Target, a glycine-rich domain-containing protein from Streptomyces (possibly just one domain of it): MLTVSDLISPAAFLSVVGTVQDANPGMDGGMAQRIASEGLKFVVACAKMPDVALAPSRVVDEGWHALILHTKAYEELCASLGDFVHHYPATTRTTTTR

Starting nanobody, numbered sequentially along the chain: QVQLQESGGGLVQAGGSLRLSCAASAALLDLLIIGWYRQAPGKERAAAAAAFAGGSANAADSVKGRFTISRDNAKNTVYLQMNSLKPEDTAVYYCAASVTLSPDWDYWGQGTQVTVSS

Folding the sequences together gives this model.
């Protein structure tokens, strides 16, 4: 089964959760943790299927944006997955340009 | 261990339709991603469609507009609706699923043959 510790270090994950909380004052810590986890799962899914354009839900997109801000952790994650998952600043919800 | 069972393959005339099913032995929401690969004779296995548990499901660009993936979480089943079939769609279609974070897919079905006659 998927676990967060299989993807990034606990310290890096907690930093991403903090970013989600900072962007959503008053958000429950469990919800912020879930958002970060869903963003991380999305990156893994995109790396497994580069030929299929996947779009994140709003919740997933929030976690993904928070993860990207941790650029060293994000670079290391993508390197371990064997593909860099790009985010475009425009409002597109696809990851099809590798 | 997750078991995947494909069904719905067969012989169809060009322009026809088929719907493939992949029944999973685990809840679809517990999978990271589940999808369809196909392998034509003499070709490499290629992605046809995928469904991400936390969001979207889509077909690969090569079959976009003709193939649609859908899911029924209550039955732990994903479907591949294949319309406007062409002879080049002839292949063995495999269901695949992943629950781990490695680049390798964790589980594969046995495959179901789709043959499109001209």
């Amino acid at each position: 089964m998927l676990t967060v510790s299989d993807l990034i270090s606990p310290a890096a994950f907690l930093s991403v959760v903090g970013t989600v909380q900072d962007a959503n004052p008053g958000m429950d810590g469990g919800m912020a943790q879930r958002i970060a986890s869903e963003g991380l799962k999305f990156v893994v899914a995109c790396a497994k299927m580069p030929d299929v354009a996947l779009a994140p839900s709003r919740v997933v997109d929030e976690g993904w944006h928070a993860l990207i801000l941790h650029t060293k952790a994000y670079e290391e994650l993508c390197a371990s997955l064997g593909d860099f998952v790009h985010h475009y600043p425009a409002t597109t919800r696809t990851t099809t340009t590798r | 261990q997750v078991q995947l069972q494909e069904s719905g393959g067969g012989l169809v005339q060009a322009g026809g339709s088929l719907r493939l099913s992949c029944a999973a032995s685990a809840a679809l929401l517990d999978l990271l991603i589940i999808g369809w690969y196909r392998q034509a004779p003499g070709k490499e296995r290629a992605a046809a469609a995928a469904a991400f548990a936390g969001g979207s499901a889509n077909a690969a660009d090569s079959v976009k507009g003709r193939f649609t993936i859908s899911r029924d979480n209550a039955k732990n089943t994903v479907y591949l609706q294949m319309n406007s079939l062409k002879p080049e769609d002839t292949a063995v279609y495999y269901c695949a699923a992943s629950v781990t974070l490695s680049p390798d897919w964790d589980y594969w079905g046995q495959g179901t043959q789709v043959t499109v006659s001209s």

All structures and binding changes described here are computed predictions, with none measured in a laboratory.

## Variant 1

In the nanobody's CDR1 loop, Asp30 has no steady target contact, while Ile33 rests against target Ala45 and Met49. What follows from p.Asp30Tyr with p.Ile33Leu?

Prediction: The variant is expected to be a weaker binder than the starting design, which stays in place. No reliable binding arrangement emerges, so contacts cannot show which mutation is responsible.

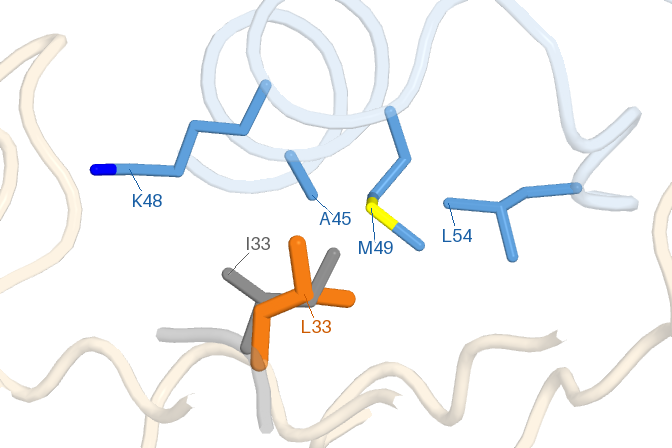
p.Ile33Leu near target Ala45, Lys48 and Met49, with the old side chain gray, the new one orange and target residues blue. Each close-up shows one of several predicted models, with close polar atoms joined by dashes; some don't hold up in repeat predictions, and the text doesn't count them.

## Variant 2

Ala50 in CDR2 touches target Met49 and Val52, and the backbone of Asp104 in CDR3 hydrogen-bonds to target Lys48. How does p.Ala50Leu with p.Asp104Ser fare?

Prediction: It is predicted to bind worse than the starting design, and its position on the target is uncertain. Leucine may be too large for the space alanine fills, though neither mutation is tested alone.

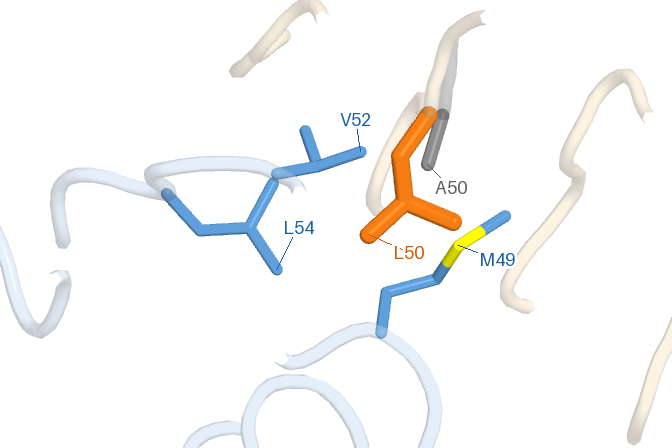
p.Ala50Leu, overlaid on the earlier design's pose, with target Met49, Val52 and Leu54.

## Variant 3

In CDR2, Ser56 hydrogen-bonds to the backbone of target Ala55, and Asn58 to that of target Ala53. Thr100 in CDR3 only grazes target Lys48. What do p.Ser56Gly, p.Asn58Gly and p.Thr100Ser do together?

Prediction: The expected result is a stronger binder, and it becomes the best design so far. The new glycines make little contact, but nanobody Gly55 and Ala57 gain backbone hydrogen bonds with target Ser57 and Ala55, respectively. Ser100's backbone bonds to target Lys48, while framework Ala47 loses target Met49 and Ala50 loses target Val52. Glycine's flexibility may let CDR2 settle along the target loop.

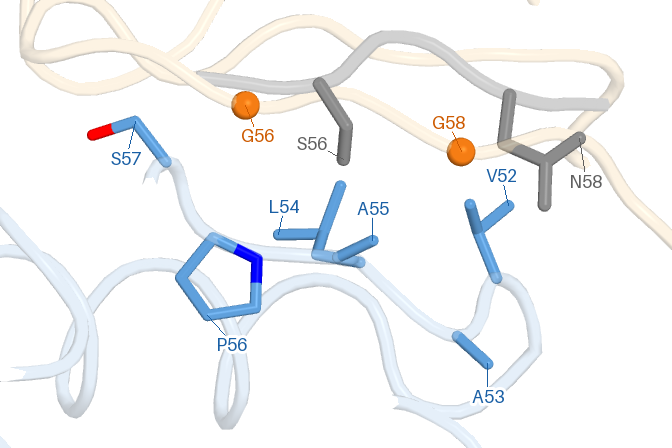
p.Ser56Gly and p.Asn58Gly beside target residues Val52 to Ser57.

## Variant 4

Gly55 and Ser100 make backbone hydrogen bonds to target Ser57 and Lys48, respectively, and Leu101 in CDR3 lies against target Leu2, Asp6, Leu7 and Val44. What happens with p.Gly55Arg, p.Ser100Phe and p.Leu101Asn?

Prediction: This variant is predicted to bind far worse than the best design so far, with no dependable placement. Crowding at two small positions could contribute, as could putting polar asparagine on a largely hydrophobic patch.

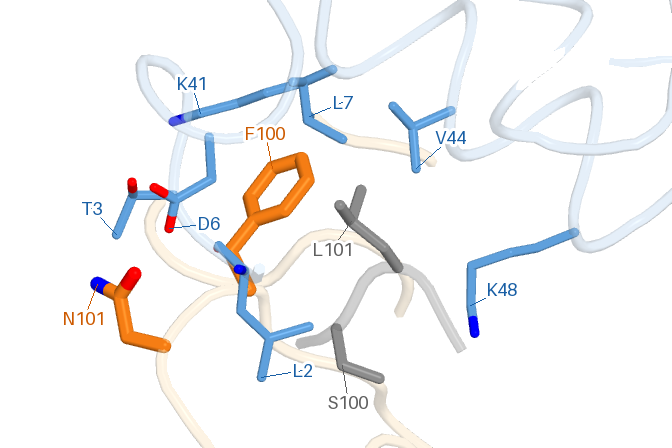
p.Ser100Phe and p.Leu101Asn with target Leu2, Leu7, Val44 and Lys48.

## Variant 5

Ala57 pairs its backbone with target Ala55, while Ser98 in CDR3 and the backbone of Ser100 hydrogen-bond to target Lys48. What is the effect of p.Ala57Gly, p.Ser98Asp and p.Ser100Thr?

Prediction: A weaker binder is expected, so the mutations are dropped. Gly57 keeps the backbone bond and Asp98 forms a salt bridge with target Lys48, but Thr100 has no steady contact. The nanobody shifts, and its Phe52 leaves target Lys41 and Ala45. The new charge pair may not repay the lost packing.

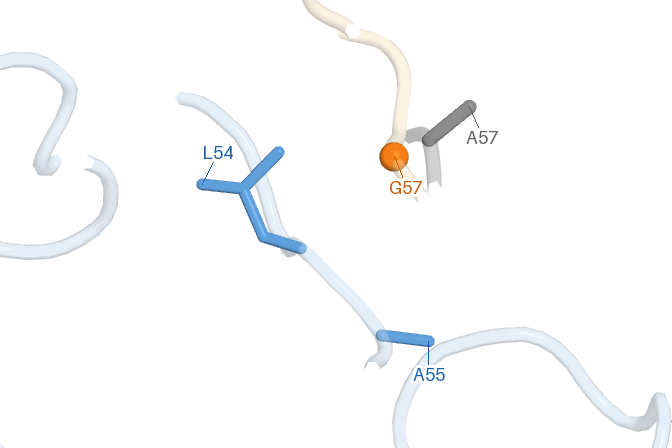
p.Ala57Gly beside target Leu54 and Ala55.

## Variant 6

Gly54 in CDR2 brushes target Glu38, Ser57 and Val60, Ala57 bonds to target Ala55, and Asp104 now only skims target Lys48. How do p.Gly54Ser, p.Ala57Ser and p.Asp104Ser compare with the best design so far?

Prediction: The combination is predicted to bind worse and is set aside. Ser54 hydrogen-bonds to target Glu38, Ser57 keeps the bond to target Ala55, and Ser104's backbone reaches target Lys48. However, Gly55 loses its bond with target Ser57, suggesting that the CDR2 fit is disturbed.

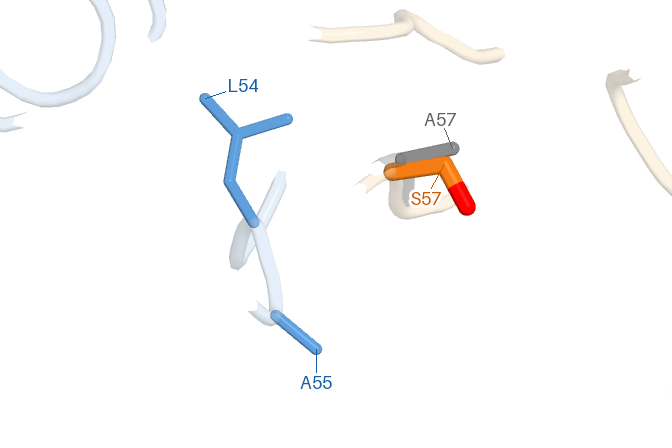
p.Ala57Ser next to target Leu54 and Ala55.

## Variant 7

Leu28 in CDR1 has no steady target contact, and Pro103 and Asp104 in CDR3 only graze target Lys48. What comes of p.Leu28Ile, p.Pro103Leu and p.Asp104Ser?

Prediction: This design is predicted to bind better, and all three mutations carry forward. Leu103 packs against target Ala47 and Leu81, Ser104's backbone hydrogen-bonds to target Lys48, and Leu101 adds target Thr3. Ile28 still makes no steady contact. The extra hydrophobic packing is a plausible cause, although it is not isolated.

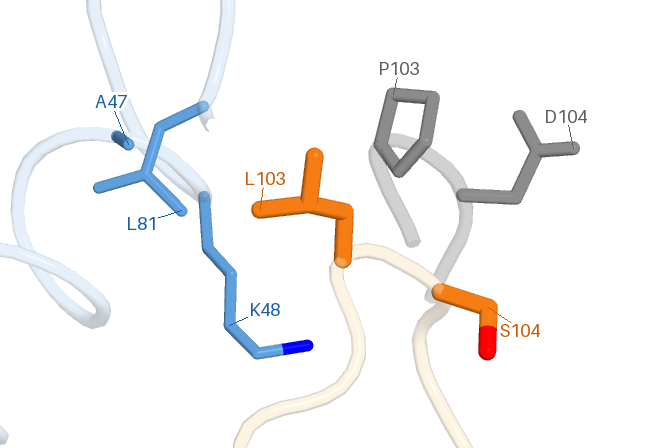
p.Pro103Leu and p.Asp104Ser with target Ala47, Lys48 and Leu81.

## Variant 8

Leu32 in CDR1 leans on target Lys41 and Lys48, Gly55 bonds to target Ser57, and Ser98 bonds to target Lys48. What results from p.Leu32Gly, p.Gly55Tyr and p.Ser98Arg?

Prediction: The variant is expected to be a much weaker binder and is not kept. It has no reliable placement. Possible reasons include lost packing at 32, crowding at 55 and repulsion between Arg98 and target Lys48.

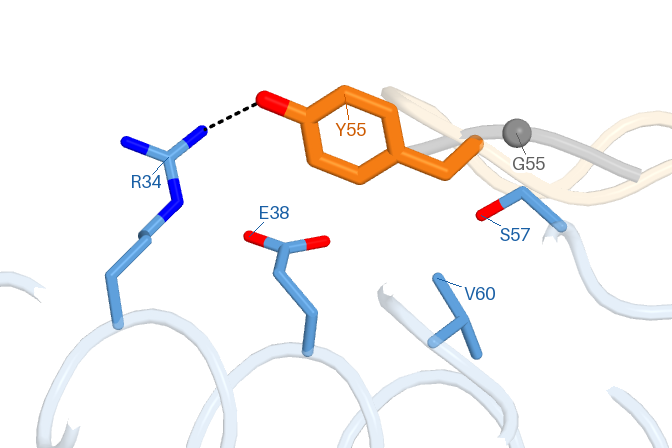
p.Gly55Tyr with target Arg34, Glu38, Ser57 and Val60.

## Variant 9

Leu32 touches target Lys41 and Lys48, Ile33 touches target Ala45 and Met49, and Gly54 brushes target Glu38. What about p.Leu32Met, p.Ile33Leu and p.Gly54Ala?

Prediction: It is predicted to bind about as well as the best design so far, which is retained. Met32 contacts target Lys41 and Ala45, Leu33 spans target Ala45, Lys48 and Met49, and Ala54 meets target Glu38. These conservative swaps seem to trade similar contacts.

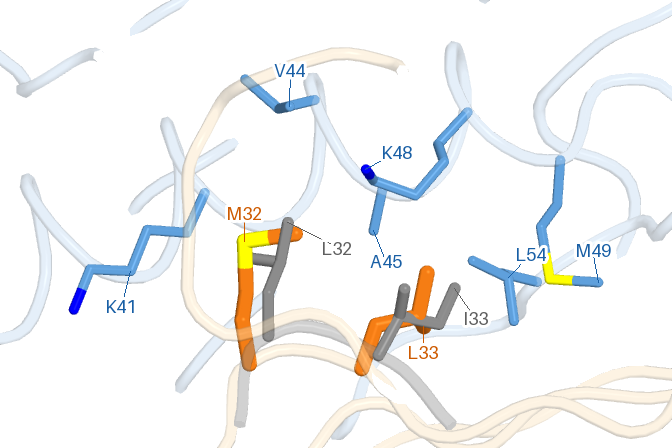
p.Ile33Leu and p.Leu32Met with target Lys41, Ala45, Lys48 and Met49.

## Variant 10

Ser98 and the backbone of Ser102 hydrogen-bond to target Lys48, while Leu101 covers target Leu2, Thr3, Val4, Leu7 and Val44. How does CDR3 respond to p.Ser98Asp, p.Leu101Thr and p.Ser102Thr?

Prediction: The nanobody is predicted to bind worse, so none is adopted. Asp98 again forms its salt bridge, but the backbone bonds from 102 and 104 to target Lys48 disappear. Thr101 reaches only target Leu2 and Leu7, probably because it is too short to cover the patch.

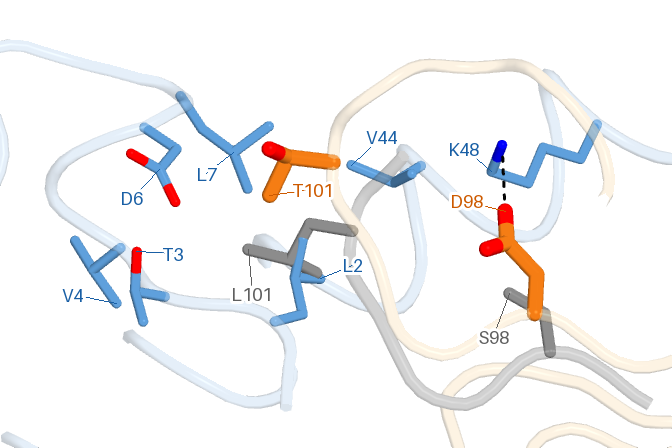
p.Leu101Thr and p.Ser98Asp with target Leu2, Leu7, Val44 and Lys48.

## Variant 11

Leu32 sits against target Lys41 and Lys48. What does p.Leu32Tyr do alone?

Prediction: It is expected to give a stronger binder, and Tyr32 joins the best design so far. The ring lies on target Val44 and Ala45. Gly54 gains a hydrogen bond to target Ser57, Val99 meets target Met1, and Ser100 bonds to the backbone of target Leu2, while Ile33 loses target Met49. The mutation earns the credit, though its effect may come partly through these neighboring adjustments.

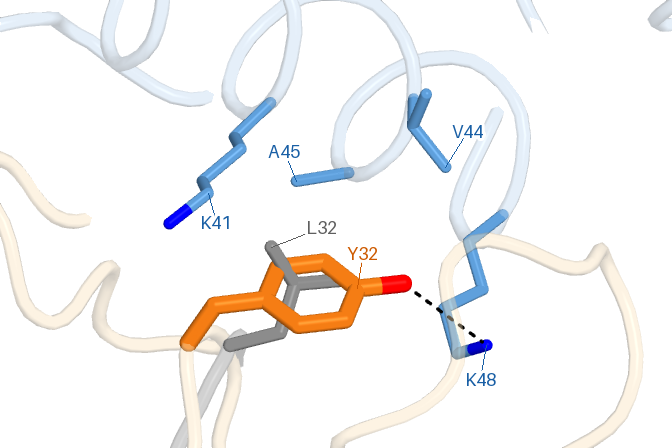
p.Leu32Tyr with target Lys41, Val44, Ala45 and Lys48.

## Variant 12

The backbones of Gly54 and Ala57 hydrogen-bond to target Ser57 and Ala55, respectively. What do p.Gly54Ser and p.Ala57Ser do in this setting?

Prediction: The pair is expected to make a weaker binder and is left out. Both backbone bonds survive and Ser54 adds one to target Glu38, yet Tyr32 loses its packing and Ser100 its bond to target Leu2. As in variant 6, the extra polar contact seems to come at a cost elsewhere.

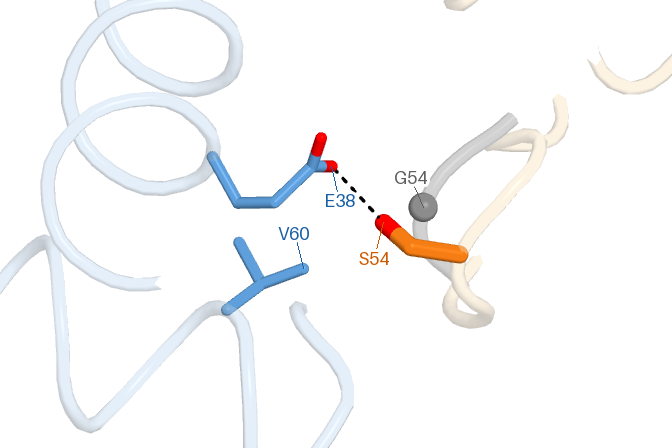
p.Gly54Ser near target Glu38 and Val60.

## Variant 13

Tyr32 rests on target Val44 and Ala45, Ala50 touches target Met49, and Gly55 bonds to target Ser57. What follows from p.Tyr32Lys, p.Ala50His and p.Gly55Asp?

Prediction: The variant is predicted to bind much worse and is discarded, with no trustworthy arrangement to inspect. Lys32 could be repelled by the nearby target lysines, and positions 50 and 55 may lack room for larger residues.

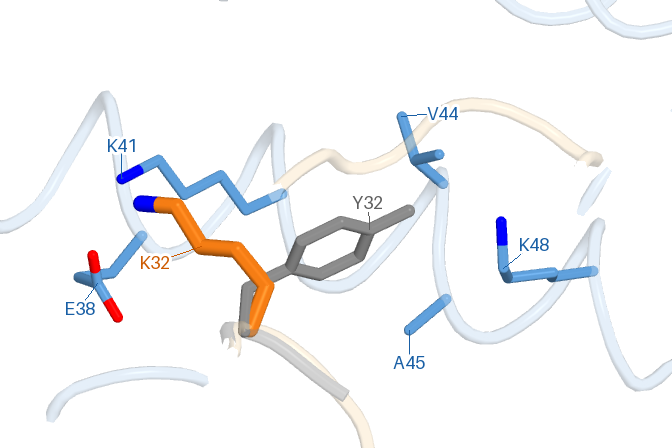
p.Tyr32Lys, overlaid on the earlier design's pose, with target Lys41, Val44, Ala45 and Lys48.

## Variant 14

Tyr32 contacts target Val44 and Ala45, Ala57 bonds to target Ala55, and Ser100 touches target Met1 and bonds to target Leu2. How do p.Tyr32Phe, p.Ala57Gly and p.Ser100Glu fare?

Prediction: A far weaker binder is expected, and the best design so far stands. The placement is too uncertain to explain the loss. Glutamate may fit poorly where serine sits, but the missing tyrosine hydroxyl or a looser CDR2 could also matter.

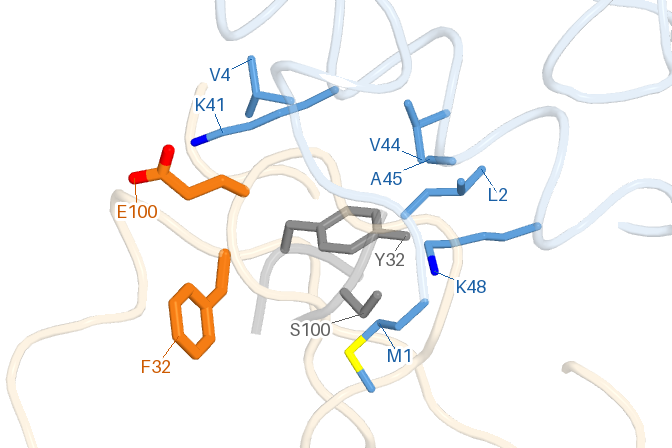
p.Tyr32Phe and p.Ser100Glu with target Met1, Leu2, Val44 and Ala45.

## Variant 15

Gly55 bonds to target Ser57, Gly56 skims target Ala55 to Ser57, and Leu103 packs against target Ala47, Lys48 and Leu81. What happens with p.Gly55Tyr, p.Gly56Leu and p.Leu103Arg?

Prediction: This combination is predicted to bind far worse and goes no further. The nanobody shifts: Tyr55 bonds to target Arg34 instead, Leu56 makes little contact, and Arg103 trades hydrophobic packing for a bond to the backbone of target Ala47. Bulk in CDR2 may force the move.

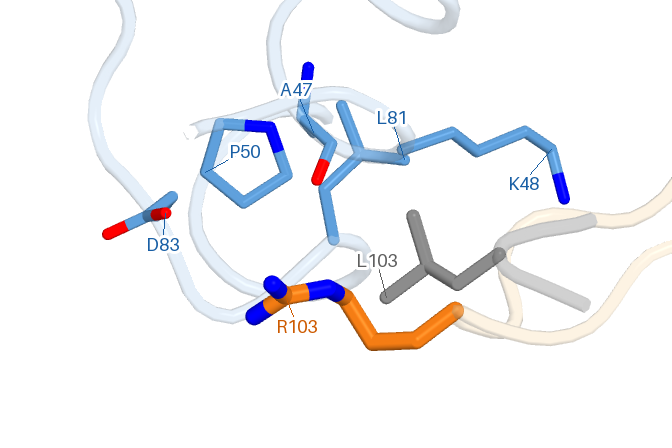
p.Leu103Arg with target Ala47, Lys48 and Leu81.

## Variant 16

Ile33 now touches target Ala45 and Lys48, and Ser98 hydrogen-bonds to that lysine. What is the effect of p.Ile33Leu with p.Ser98Ala?

Prediction: The variant is predicted to bind better and becomes the best design so far. Leu33 keeps those contacts and adds target Met49, while Ala98 packs against target Lys48. Tyr32 loses target Val44 and Ala45. Nonpolar contact with methionine and the lysine's carbon chain may outweigh the lost interactions, though neither mutation can be credited alone.

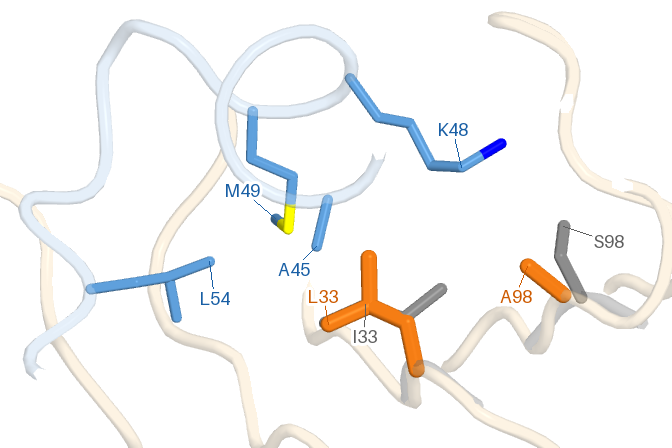
p.Ile33Leu with target Ala45, Lys48 and Met49.

## Variant 17

Phe52 in CDR2 nestles among target Lys41, Phe42, Ala45 and Val60, and Val99 in CDR3 touches target Met1. What do p.Phe52Leu and p.Val99Arg bring?

Prediction: The result is expected to be a weaker binder, so neither is kept. Leu52 contacts only target Phe42 and Pro56. Arg99 still touches target Met1, but Ser100 loses target Met1 and Leu2, and Leu33 loses target Met49. Leucine probably fills this site less well than the aromatic ring.

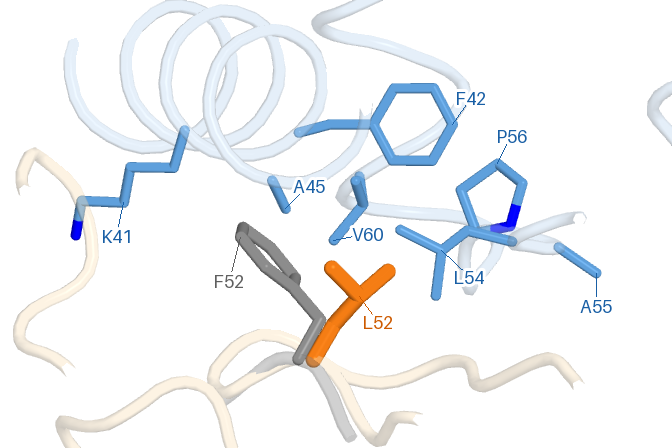
p.Phe52Leu with target Lys41, Phe42, Ala45, Pro56 and Val60.

## The final design

Variant 16 is the best overall and is predicted to bind far better than the starting nanobody, with a confidently modelled interface. It carries p.Leu28Ile, p.Leu32Tyr, p.Ile33Leu, p.Ser56Gly, p.Asn58Gly, p.Ser98Ala, p.Thr100Ser, p.Pro103Leu and p.Asp104Ser.

Final sequence: QVQLQESGGGLVQAGGSLRLSCAASAAILDLYLIGWYRQAPGKERAAAAAAFAGGGAGAADSVKGRFTISRDNAKNTVYLQMNSLKPEDTAVYYCAAAVSLSLSWDYWGQGTQVTVSS

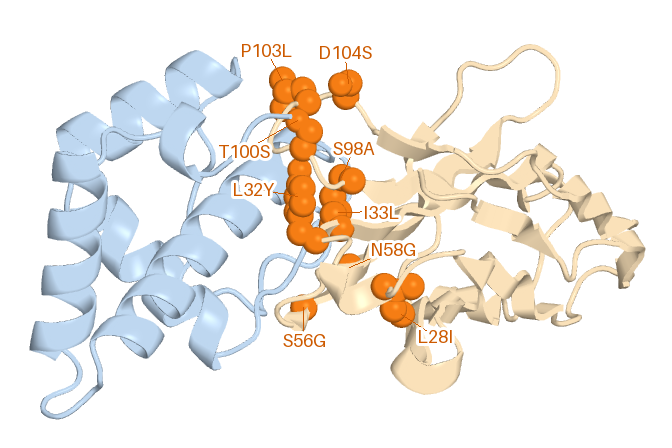
The final complex, with the target pale blue, the nanobody pale orange and side chains that differ from the start as orange spheres.

## What this target wants

The predictions favor hydrophobic side chains around the target helix containing Lys41 to Lys48. Nanobody Phe52 covers target Phe42 and Val60, Leu101 covers target Leu2, Val4, Leu7 and Val44, and Leu103 reaches target Ala47 and Leu81. Leu33, Ala50, Trp105 and framework Tyr37 surround target Met49. Tyrosine is favored over leucine at 32, although its direct packing does not persist in the final model.

Target Lys48 appears best served by a small, uncharged residue at nanobody position 98 and backbone hydrogen bonds from Ser102 and Ser104. Along target Ala55 to Ser57, the predictions favor backbone pairing from a compact CDR2, with glycine at 54, 55, 56 and 58 and alanine at 57. Serine at 100 suits the target's N-terminus.

The predictions disfavor larger residues at nanobody positions 50, 55 and 100, charge at 98, serines at 54 and 57 together, and smaller or more polar replacements for Phe52, Leu101 and Leu103. These cautions come from combined mutations, so each is tentative. A new salt bridge or hydrogen bond tends not to help when existing packing or backbone bonds are lost along with it.